How does an antibody grip a surface that is both charged and greasy? Our target is an Arm DNA-binding domain-containing protein from Pseudomonas, and the site is a loop and the adjoining helix, where lysines lie among small hydrophobic side chains and a tyrosine. A binder must cover the nonpolar patches while leaving the charges with water or a partner. All structures and binding effects here are predicted by computation, and none is measured at the bench.

The target sequence is: MIDKMPTGVEMNGKQLRIWFIFNGQRCREPLEGISKVNKAAIAYADNKRRTILTEIKEGRFDYAAHFPKSPRAACSQALAALR

The starting antibody Fv is: VH: EVQLVESGGGLIQPGGSLRLSCAASGLTLSSSPMSWVRQAPGKGLEWVSVIFDPRFIVYADSVKGRFTISRDNSKNTLYLQMNSLRAEDTAVYYCARGPGEKNSWGQGTLVTVSS VL: DIQMTQSPSSLSASVGDRVTITCQASQDVGSELNWYQQKPGKAPKLLIYDATKLHTGVPSRFSGSGSGTDFTFTISSLQPEDIATYYCQQTDSLPYTFGQGTRLEIK

Predicted structure:
Amino acid sequence: MIDKMPTGVEMNGKQLRIWFIFNGQRCREPLEGISKVNKAAIAYADNKRRTILTEIKEGRFDYAAHFPKSPRAACSQALAALR
Amino acid sequence: EVQLVESGGGLIQPGGSLRLSCAASGLTLSSSPMSWVRQAPGKGLEWVSVIFDPRFIVYADSVKGRFTISRDNSKNTLYLQMNSLRAEDTAVYYCARGPGEKNSWGQGTLVTVSS
Amino acid sequence: DIQMTQSPSSLSASVGDRVTITCQASQDVGSELNWYQQKPGKAPKLLIYDATKLHTGVPSRFSGSGSGTDFTFTISSLQPEDIATYYCQQTDSLPYTFGQGTRLEIK
């Protein structure tokens, strides 16, 4: 239920997905390996998102380490090179 | 066909350590949460631990600080490192995929903790 | 933790009987409830998931019902191969707790 979801945790069809802001861009990533959306899966998604936000704040977020199959993984490398 | 095969069980004295392995075939371990579940002789099932990914792992209170679940994706193998073993840890240990529709279990491996 | 209480702890029934086992959760788990069959010396086998859904290859004599806190598992016509211990498990919140089990025997 969307009304019971933590901030940044959402449904995309039947798939659980998180969103977060990284280098000024809204990123949306599905959670791999989650075939059942129960309270445990939602807790996992919330924890993963909060971990990512902490790593971004500390300047150590590795996009590809968290989402190795994401087409957006190259984005983090290109932005890091510009800094 | 999905197969999960546990190994590493045996007889150990209290305070000892054992490492259990669960080799998977017919599935990729990173494709679903993986659990360890144990069953003491003549008793019911007790959930021990689950790994969703390396950053999200949950343990039963009875094993926190003593047991460590991990996964080696290159070997498609799940592990349970058991330290500071106690008599009450005596059980058959199963690895299991999820609790969802694709739930599957290994055959179990017996751990006996006895003087 | 959510406690799961099964009733009865054991029962005997004749081939052809209707068998009913109940499971009560200490908190609302919605439909997040599995039923497993475990034969002596074997690993558990999933029979019913999401309270009511029959797992692939499971005979239609097995069924599940309920939601929230009260769940029922039924064998419509008991067969000799149904000798086993049956477990419920809530699958909503960690830890995924099991009921204590119900041992089923044939008279």
């Amino acid at each position: 239920m969307i009304d019971k979801m933590p901030t940044g945790v959402e449904m995309n069809g039947k798939q659980l997905r998180i969103w977060f802001i990284f280098n000024g861009q809204r990123c949306r990533e599905p959670l791999e390996g989650i075939s059942k959306v129960n309270k445990a899966a939602i807790a996992y998604a919330d924890n993963k998102r909060r971990t990512i936000l902490t790593e971004i704040k500390e300047g150590r977020f590795d996009y590809a380490a968290h989402f190795p199959k994401s087409p957006r993984a190259a984005c983090s490398q290109a932005l890091a090179a510009l800094r | 066909e999905v197969q999960l095969v546990e190994s590493g069980g045996g007889l150990i004295q209290p305070g000892g350590s054992l490492r259990l392995s669960c080799a998977a075939s017919g599935l990729t371990l990173s494709s679903s949460p993986m659990s360890w579940v144990r069953q003491a002789p003549g008793k019911g099932l007790e959930w021990v631990s689950v790994i969703f990914d390396p950053r999200f792992i949950v343990y039963a209170d009875s094993v926190k600080g003593r047991f460590t679940i991990s996964r080696d994706n290159s070997k498609n193998t799940l592990y349970l490192q058991m330290n500071s073993l106690r008599a009450e840890d005596t059980a058959v240990y199963y690895c299991a995929r999820g609790p969802g529709e694709k739930n599957s279990w290994g055959q179990g491996t017996l751990v006996t903790v006895s003087s | 933790d959510i406690q799961m209480t099964q009733s009865p702890s054991s029962l005997s029934a004749s081939v052809g009987d209707r068998v009913t086992i109940t499971c009560q959760a200490s908190q609302d788990v919605g439909s997040e409830l599995n039923w497993y069959q475990q034969k002596p010396g074997k690993a558990p086998k999933l029979l019913i998931y999401d309270a009511t859904k029959l797992h692939t290859g499971v005979p239609s004599r097995f069924s599940g019902s309920g939601s929230g806190t009260d769940f029922t598992f039924t064998i419509s016509s008991l067969q000799p191969e149904d000798i086993a211990t049956y477990y419920c498990q809530q699958t909503d919140s960690l830890p995924y707790t099991f009921g204590q089990g119900t041992r089923l025997e044939i008279k």

H: and L: mark the antibody's heavy and light chains, each numbered sequentially, and residues without a prefix belong to the target. Each variant is built on and compared with the reference, the best design so far.

We begin in CDR-H2 with H:phenylalanine 52 to glutamate. The ring rests against Ile34 and Tyr44. This edit is expected to reduce affinity sharply. The variant has no reliable pose, probably because a carboxylate is costly to bury and replaces little of the ring's nonpolar surface.

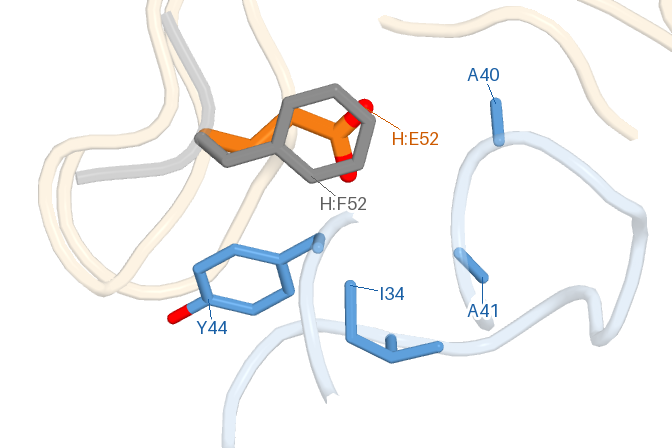
H:phenylalanine 52 to glutamate, overlaid on the earlier pose near Ile34, Ala40, Ala41 and Tyr44, with the old side chain gray, the new one orange and target residues blue. Dashes in these pictures mark polar contacts in a single prediction; a bond that most other predictions lack is treated as absent in the text.

In CDR-L3, we take L:threonine 91 to alanine. The threonine makes a backbone hydrogen bond to Asn38. Predicted affinity is essentially unchanged. Alanine keeps that bond, so the threonine side chain seems to add little.

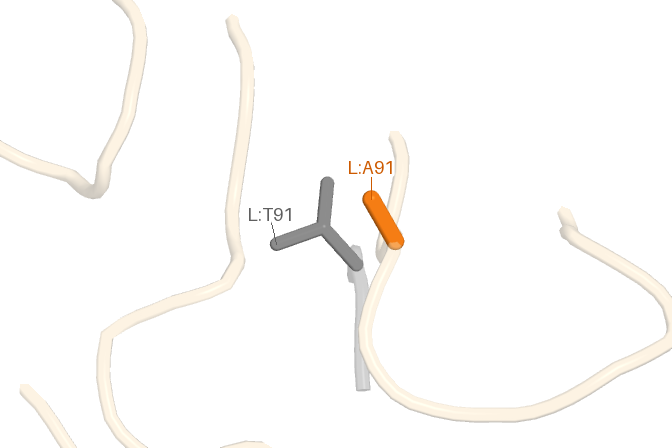
L:threonine 91 to alanine, with no target residue near enough to be drawn.

Now consider L:threonine 91 to aspartate, starting from the same bond to Asn38. This is expected to enhance affinity, and the variant becomes the reference. The backbone bond stays, and the carboxylate forms a salt bridge with Lys36. Since alanine made no difference, the added charge pairing is the likely cause.

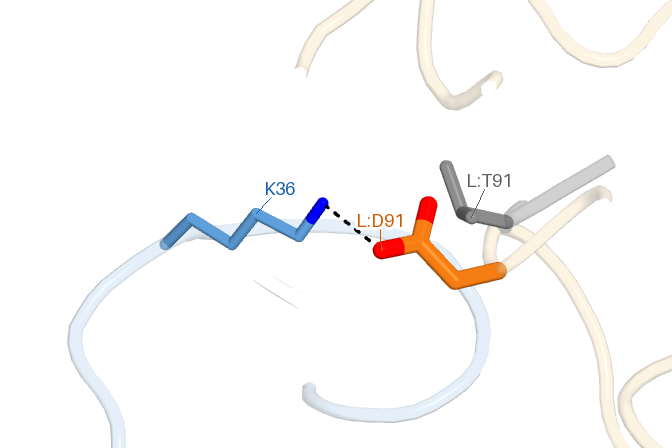
L:threonine 91 to aspartate, beside Lys36.

Further along the loop is L:tyrosine 96 to leucine. The tyrosine lies against Ala40. A large reduction in affinity is expected. Leucine holds no stable contact with the target, which suggests that reaching so small a partner takes the ring's length.

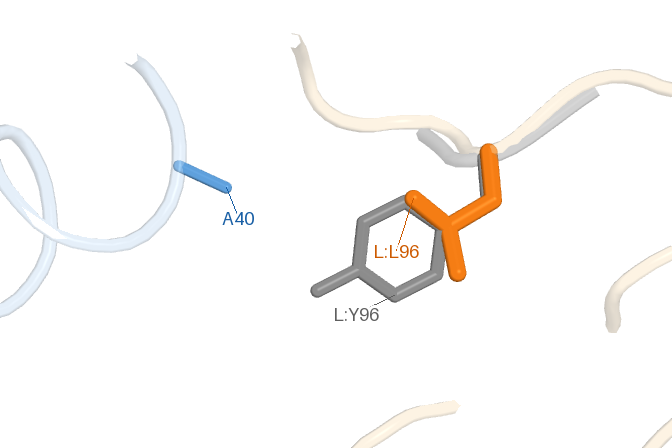
L:tyrosine 96 to leucine, beside Ala40.

Next comes L:aspartate 92 to tyrosine. The aspartate hydrogen-bonds, backbone to backbone, with Lys39 and Ala40. It also bonds to the Lys39 backbone, lies against that lysine and pairs with its charge. Here the edit is expected to reduce affinity greatly. No dependable pose emerges, and a bulky ring may not fit where the backbones meet so closely.

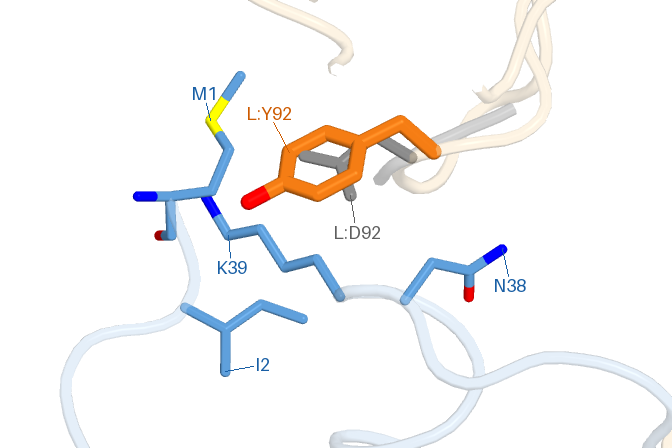
L:aspartate 92 to tyrosine, with Met1, Ile2, Asn38 and Lys39.

What about L:aspartate 92 to threonine, a small polar residue in that same network at Lys39 and Ala40? Expected affinity again falls steeply. The pose is uncertain here too, so bulk cannot be the whole story. A branched side chain may be poorly shaped to maintain the hydrogen bonds.

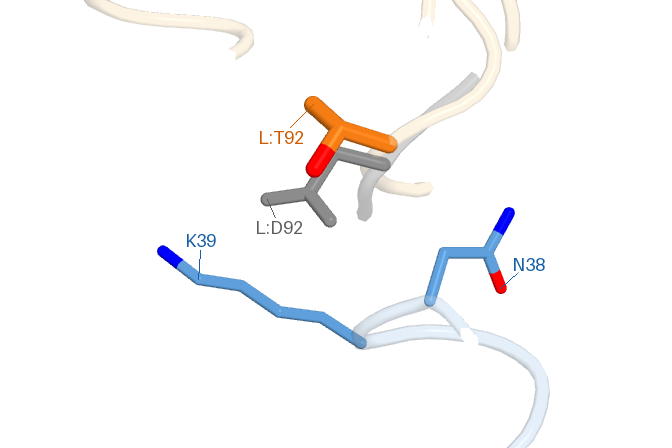
L:aspartate 92 to threonine, with Asn38 and Lys39.

We now combine H:phenylalanine 56 to isoleucine with L:aspartate 92 to asparagine. The phenylalanine covers Ala43, Tyr44 and Asn47 on the helix, while the aspartate holds Lys39 and Ala40. Together, the edits are expected to reduce affinity severely. Without a trustworthy pose or either edit alone, we cannot divide the loss between them.

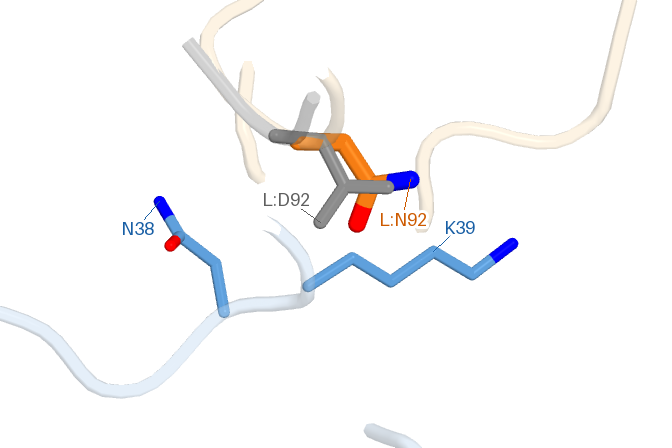
L:aspartate 92 to asparagine, with Asn38 and Lys39.

Another pairing is H:phenylalanine 56 to threonine with L:leucine 94 to tyrosine. The ring sits on Ala43, Tyr44 and Asn47, and the leucine on Ala40. The prediction is a large drop in affinity. This complex also lacks a credible pose. Threonine may leave the helix uncovered, or tyrosine may sit badly at Ala40.

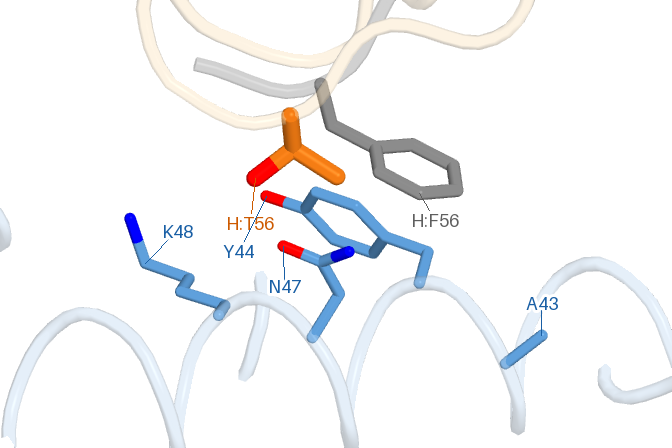
H:phenylalanine 56 to threonine, with Ala43, Tyr44, Asn47 and Lys48.

In CDR-L2, we try L:aspartate 50 to serine. The aspartate forms a salt bridge with Lys36. Affinity is expected to stay about level, and the reference keeps its aspartate. Serine only grazes the lysine, but L:Glu32 and L:Asp91 already pair with that charge, perhaps making this bridge redundant.

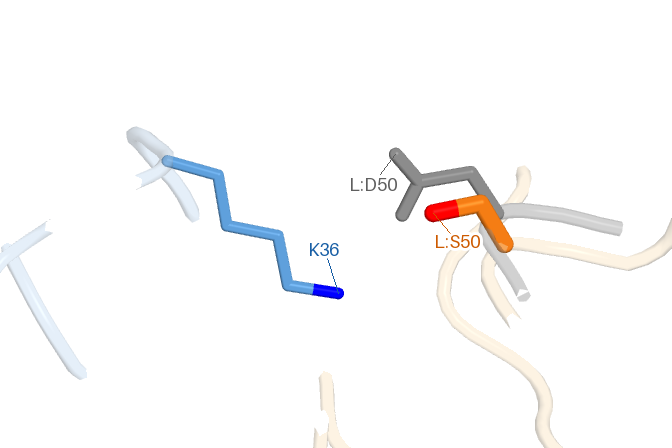
L:aspartate 50 to serine, beside Lys36.

Take H:arginine 55 to lysine together with L:serine 93 to threonine. The arginine pairs with Glu55 and leans on His66, and the serine brushes Lys39. No appreciable change in affinity is expected, and neither edit is kept. Lysine retains the salt bridge, loses His66 and sits near the like charge of Arg60, while threonine still only brushes Lys39. Both edits largely preserve the local chemistry.

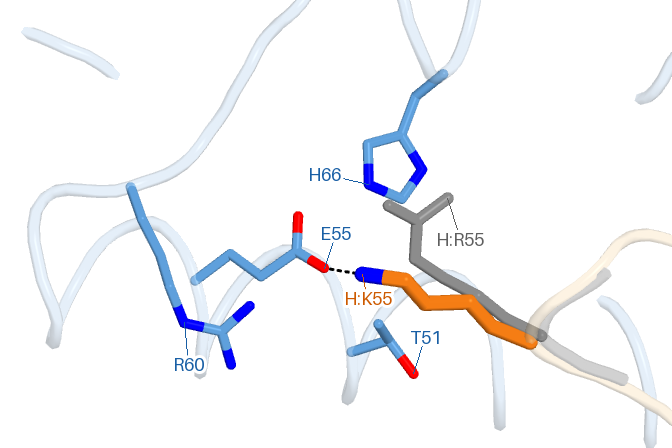
H:arginine 55 to lysine, with Thr51, Glu55, Arg60 and His66.

We return to the network at Lys39 and Ala40 with L:aspartate 92 to glutamine. Predicted affinity holds steady, and aspartate stays in the reference. Glutamine preserves the hydrogen bonds and the packing on Lys39, giving up only the salt bridge. So the tyrosine and threonine results probably reflect disturbed geometry more than lost charge.

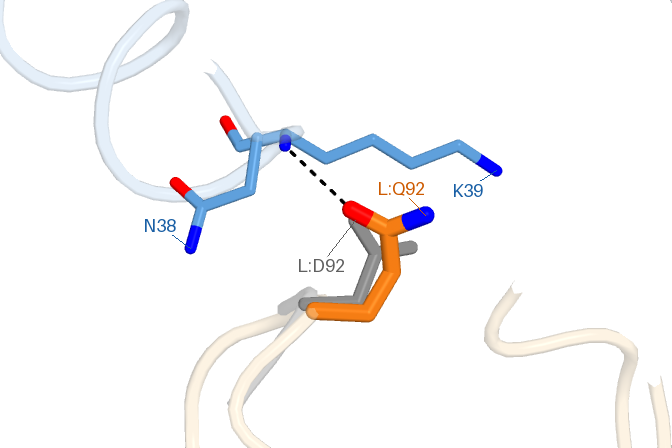
L:aspartate 92 to glutamine, with Asn38 and Lys39.

Back on the heavy chain, H:phenylalanine 52 to alanine removes the ring from Ile34 and Tyr44. That is expected to reduce affinity drastically. The pose is again unreliable, although no charge has been introduced. With the glutamate result, this argues that the ring's packing itself matters.

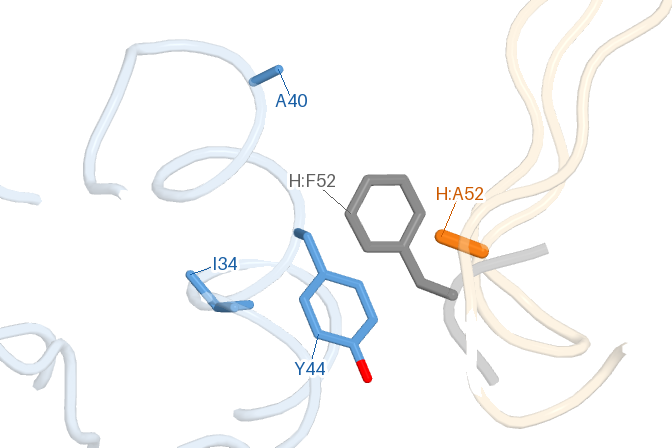
H:phenylalanine 52 to alanine, with Ile34, Ala40 and Tyr44.

Next door is H:aspartate 53 to serine. The aspartate lies against Tyr44, hydrogen-bonds to it and forms a salt bridge with Lys48. We expect this edit to reduce affinity. Serine makes only glancing contact with Tyr44, and it apparently lacks the reach and charge to serve both partners.

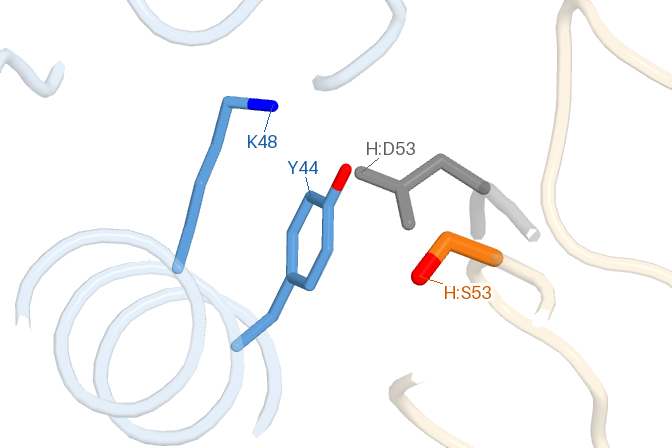
H:aspartate 53 to serine, with Tyr44 and Lys48.

Now H:phenylalanine 56 to isoleucine is joined by L:tyrosine 96 to asparagine. These rings contact the helix, the first at Ala43, Tyr44 and Asn47 and the second at Ala40. The pair is expected to reduce affinity heavily. Isoleucine touches Tyr44, Asn47 and Lys48, and asparagine finds no lasting contact. Elsewhere, H:Arg55 gains Thr51, but H:Asp53 stops packing against Tyr44 and L:Leu94 leaves Ala40. The interface seems to shift, and either edit could contribute.

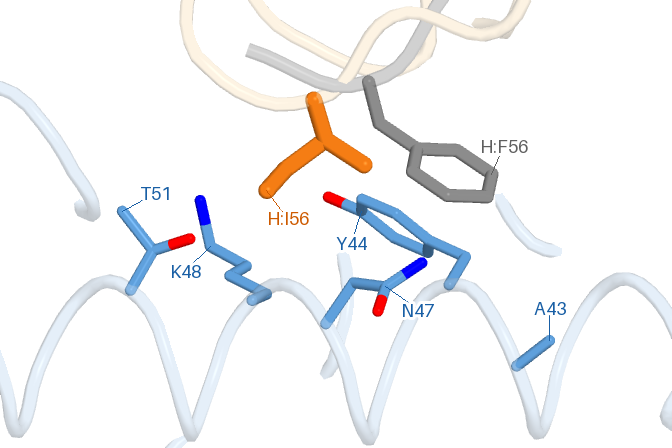
H:phenylalanine 56 to isoleucine, with Ala43, Tyr44, Asn47, Lys48 and Thr51.

Our next edit is L:leucine 94 to phenylalanine, at a residue that rests on Ala40. Expected affinity is much the same, so leucine remains. The ring makes the same contact, suggesting that either hydrophobic side chain covers this spot adequately.

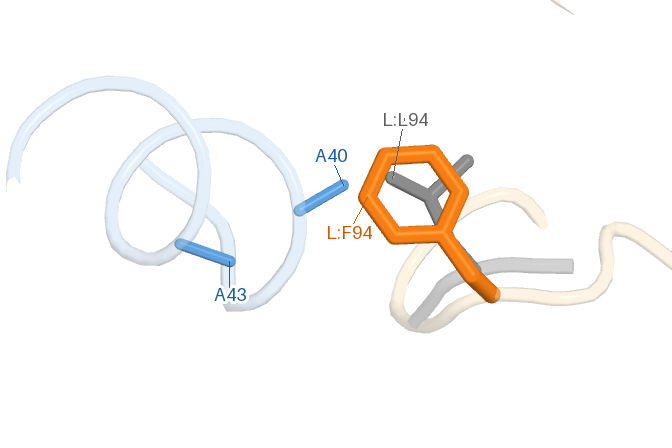
L:leucine 94 to phenylalanine, with Ala40 and Ala43.

In CDR-L1, we make L:glutamate 32 to phenylalanine. The glutamate pairs with Lys36 and lies against Asn38. The edit is expected to enhance affinity, giving us a new reference. The ring packs against both Lys36 and Asn38. A lysine has a long hydrocarbon stem, and with L:Asp50 and L:Asp91 tending its charge, covering it is plausibly worth more than another salt bridge.

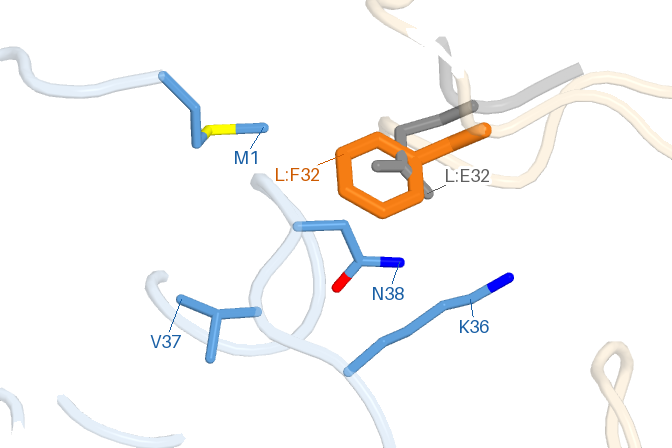
L:glutamate 32 to phenylalanine, with Met1, Lys36, Val37 and Asn38.

Then there is L:serine 93 to aspartate, where the serine scarcely reaches Lys39. Affinity is expected to be about the same, and the reference stands. Aspartate makes fuller contact with the lysine but forms no salt bridge, which may be why it adds little.

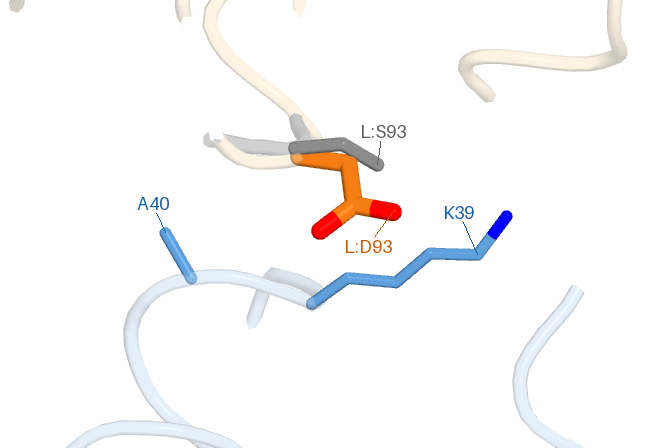
L:serine 93 to aspartate, with Lys39 and Ala40.

We pair H:arginine 55 to asparagine with L:serine 93 to aspartate. In the current reference, the arginine touches Thr51 and pairs with Glu55 but lies near Arg60, and the serine skims Lys39. This combination is expected to enhance affinity, and both edits are kept. Asparagine stays on Thr51, shedding both the salt bridge and the like-charge encounter, while aspartate rests against Lys39. Since the aspartate alone changed little, relief of repulsion from Arg60 is a plausible cause, though the edits may act together.

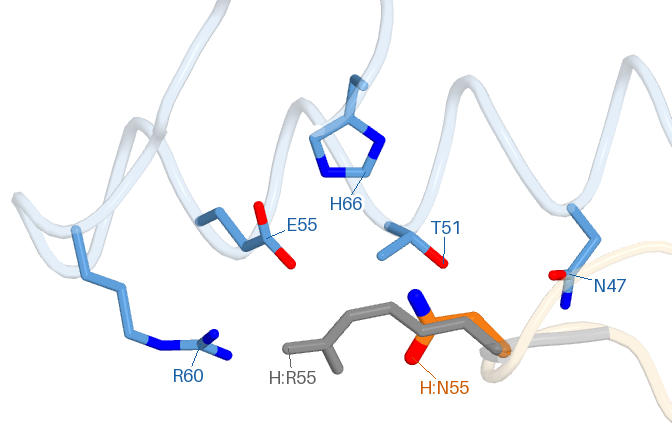
H:arginine 55 to asparagine, with Asn47, Thr51, Glu55, Arg60 and His66.

That variant is the best overall, with a confidently modelled interface and a predicted affinity far above that of the start. It carries L:Asp91, L:Phe32, H:Asn55 and L:Asp93.

Its sequence is: VH: EVQLVESGGGLIQPGGSLRLSCAASGLTLSSSPMSWVRQAPGKGLEWVSVIFDPNFIVYADSVKGRFTISRDNSKNTLYLQMNSLRAEDTAVYYCARGPGEKNSWGQGTLVTVSS VL: DIQMTQSPSSLSASVGDRVTITCQASQDVGSFLNWYQQKPGKAPKLLIYDATKLHTGVPSRFSGSGSGTDFTFTISSLQPEDIATYYCQQDDDLPYTFGQGTRLEIK

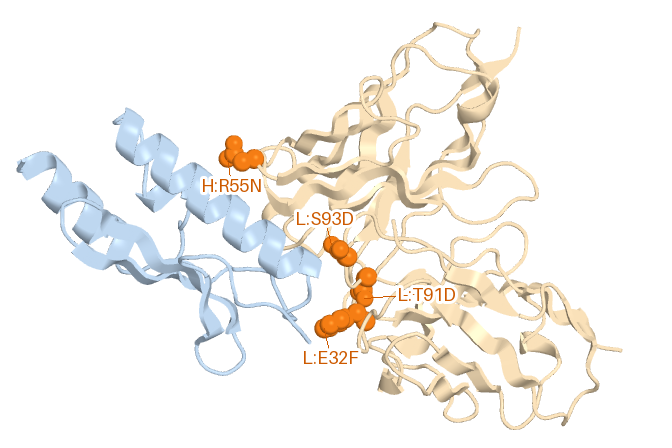
The whole final complex, with the target pale blue, the binder pale orange and the side chains that differ from the start as orange spheres.

So what does this target want? The predictions favor aromatic rings along the helix: H:Phe52 against Ile34 and Tyr44, and L:Tyr96 against Ala40. They also support keeping H:Phe56, although it was only ever changed alongside another residue. At L:94, leucine or phenylalanine serves.

Among the polar contacts, they favor H:Asp53 for Tyr44 and Lys48, and aspartate or glutamine at L:92 to preserve the hydrogen bonds to Lys39 and Ala40. Lys36 is best met by both charge and packing, from L:Asp91 and L:Phe32. Neutral asparagine is favored at H:55, at least alongside L:Asp93, while L:50 and L:93 are tolerant of the edits tried.

The predictions argue against shrinking the rings on the helix, putting a charge at H:52, trimming H:Asp53 to serine, or placing tyrosine or threonine at L:92. Above all, they favor judging each salt bridge by its surroundings, because at this site some appear valuable and others can be given up.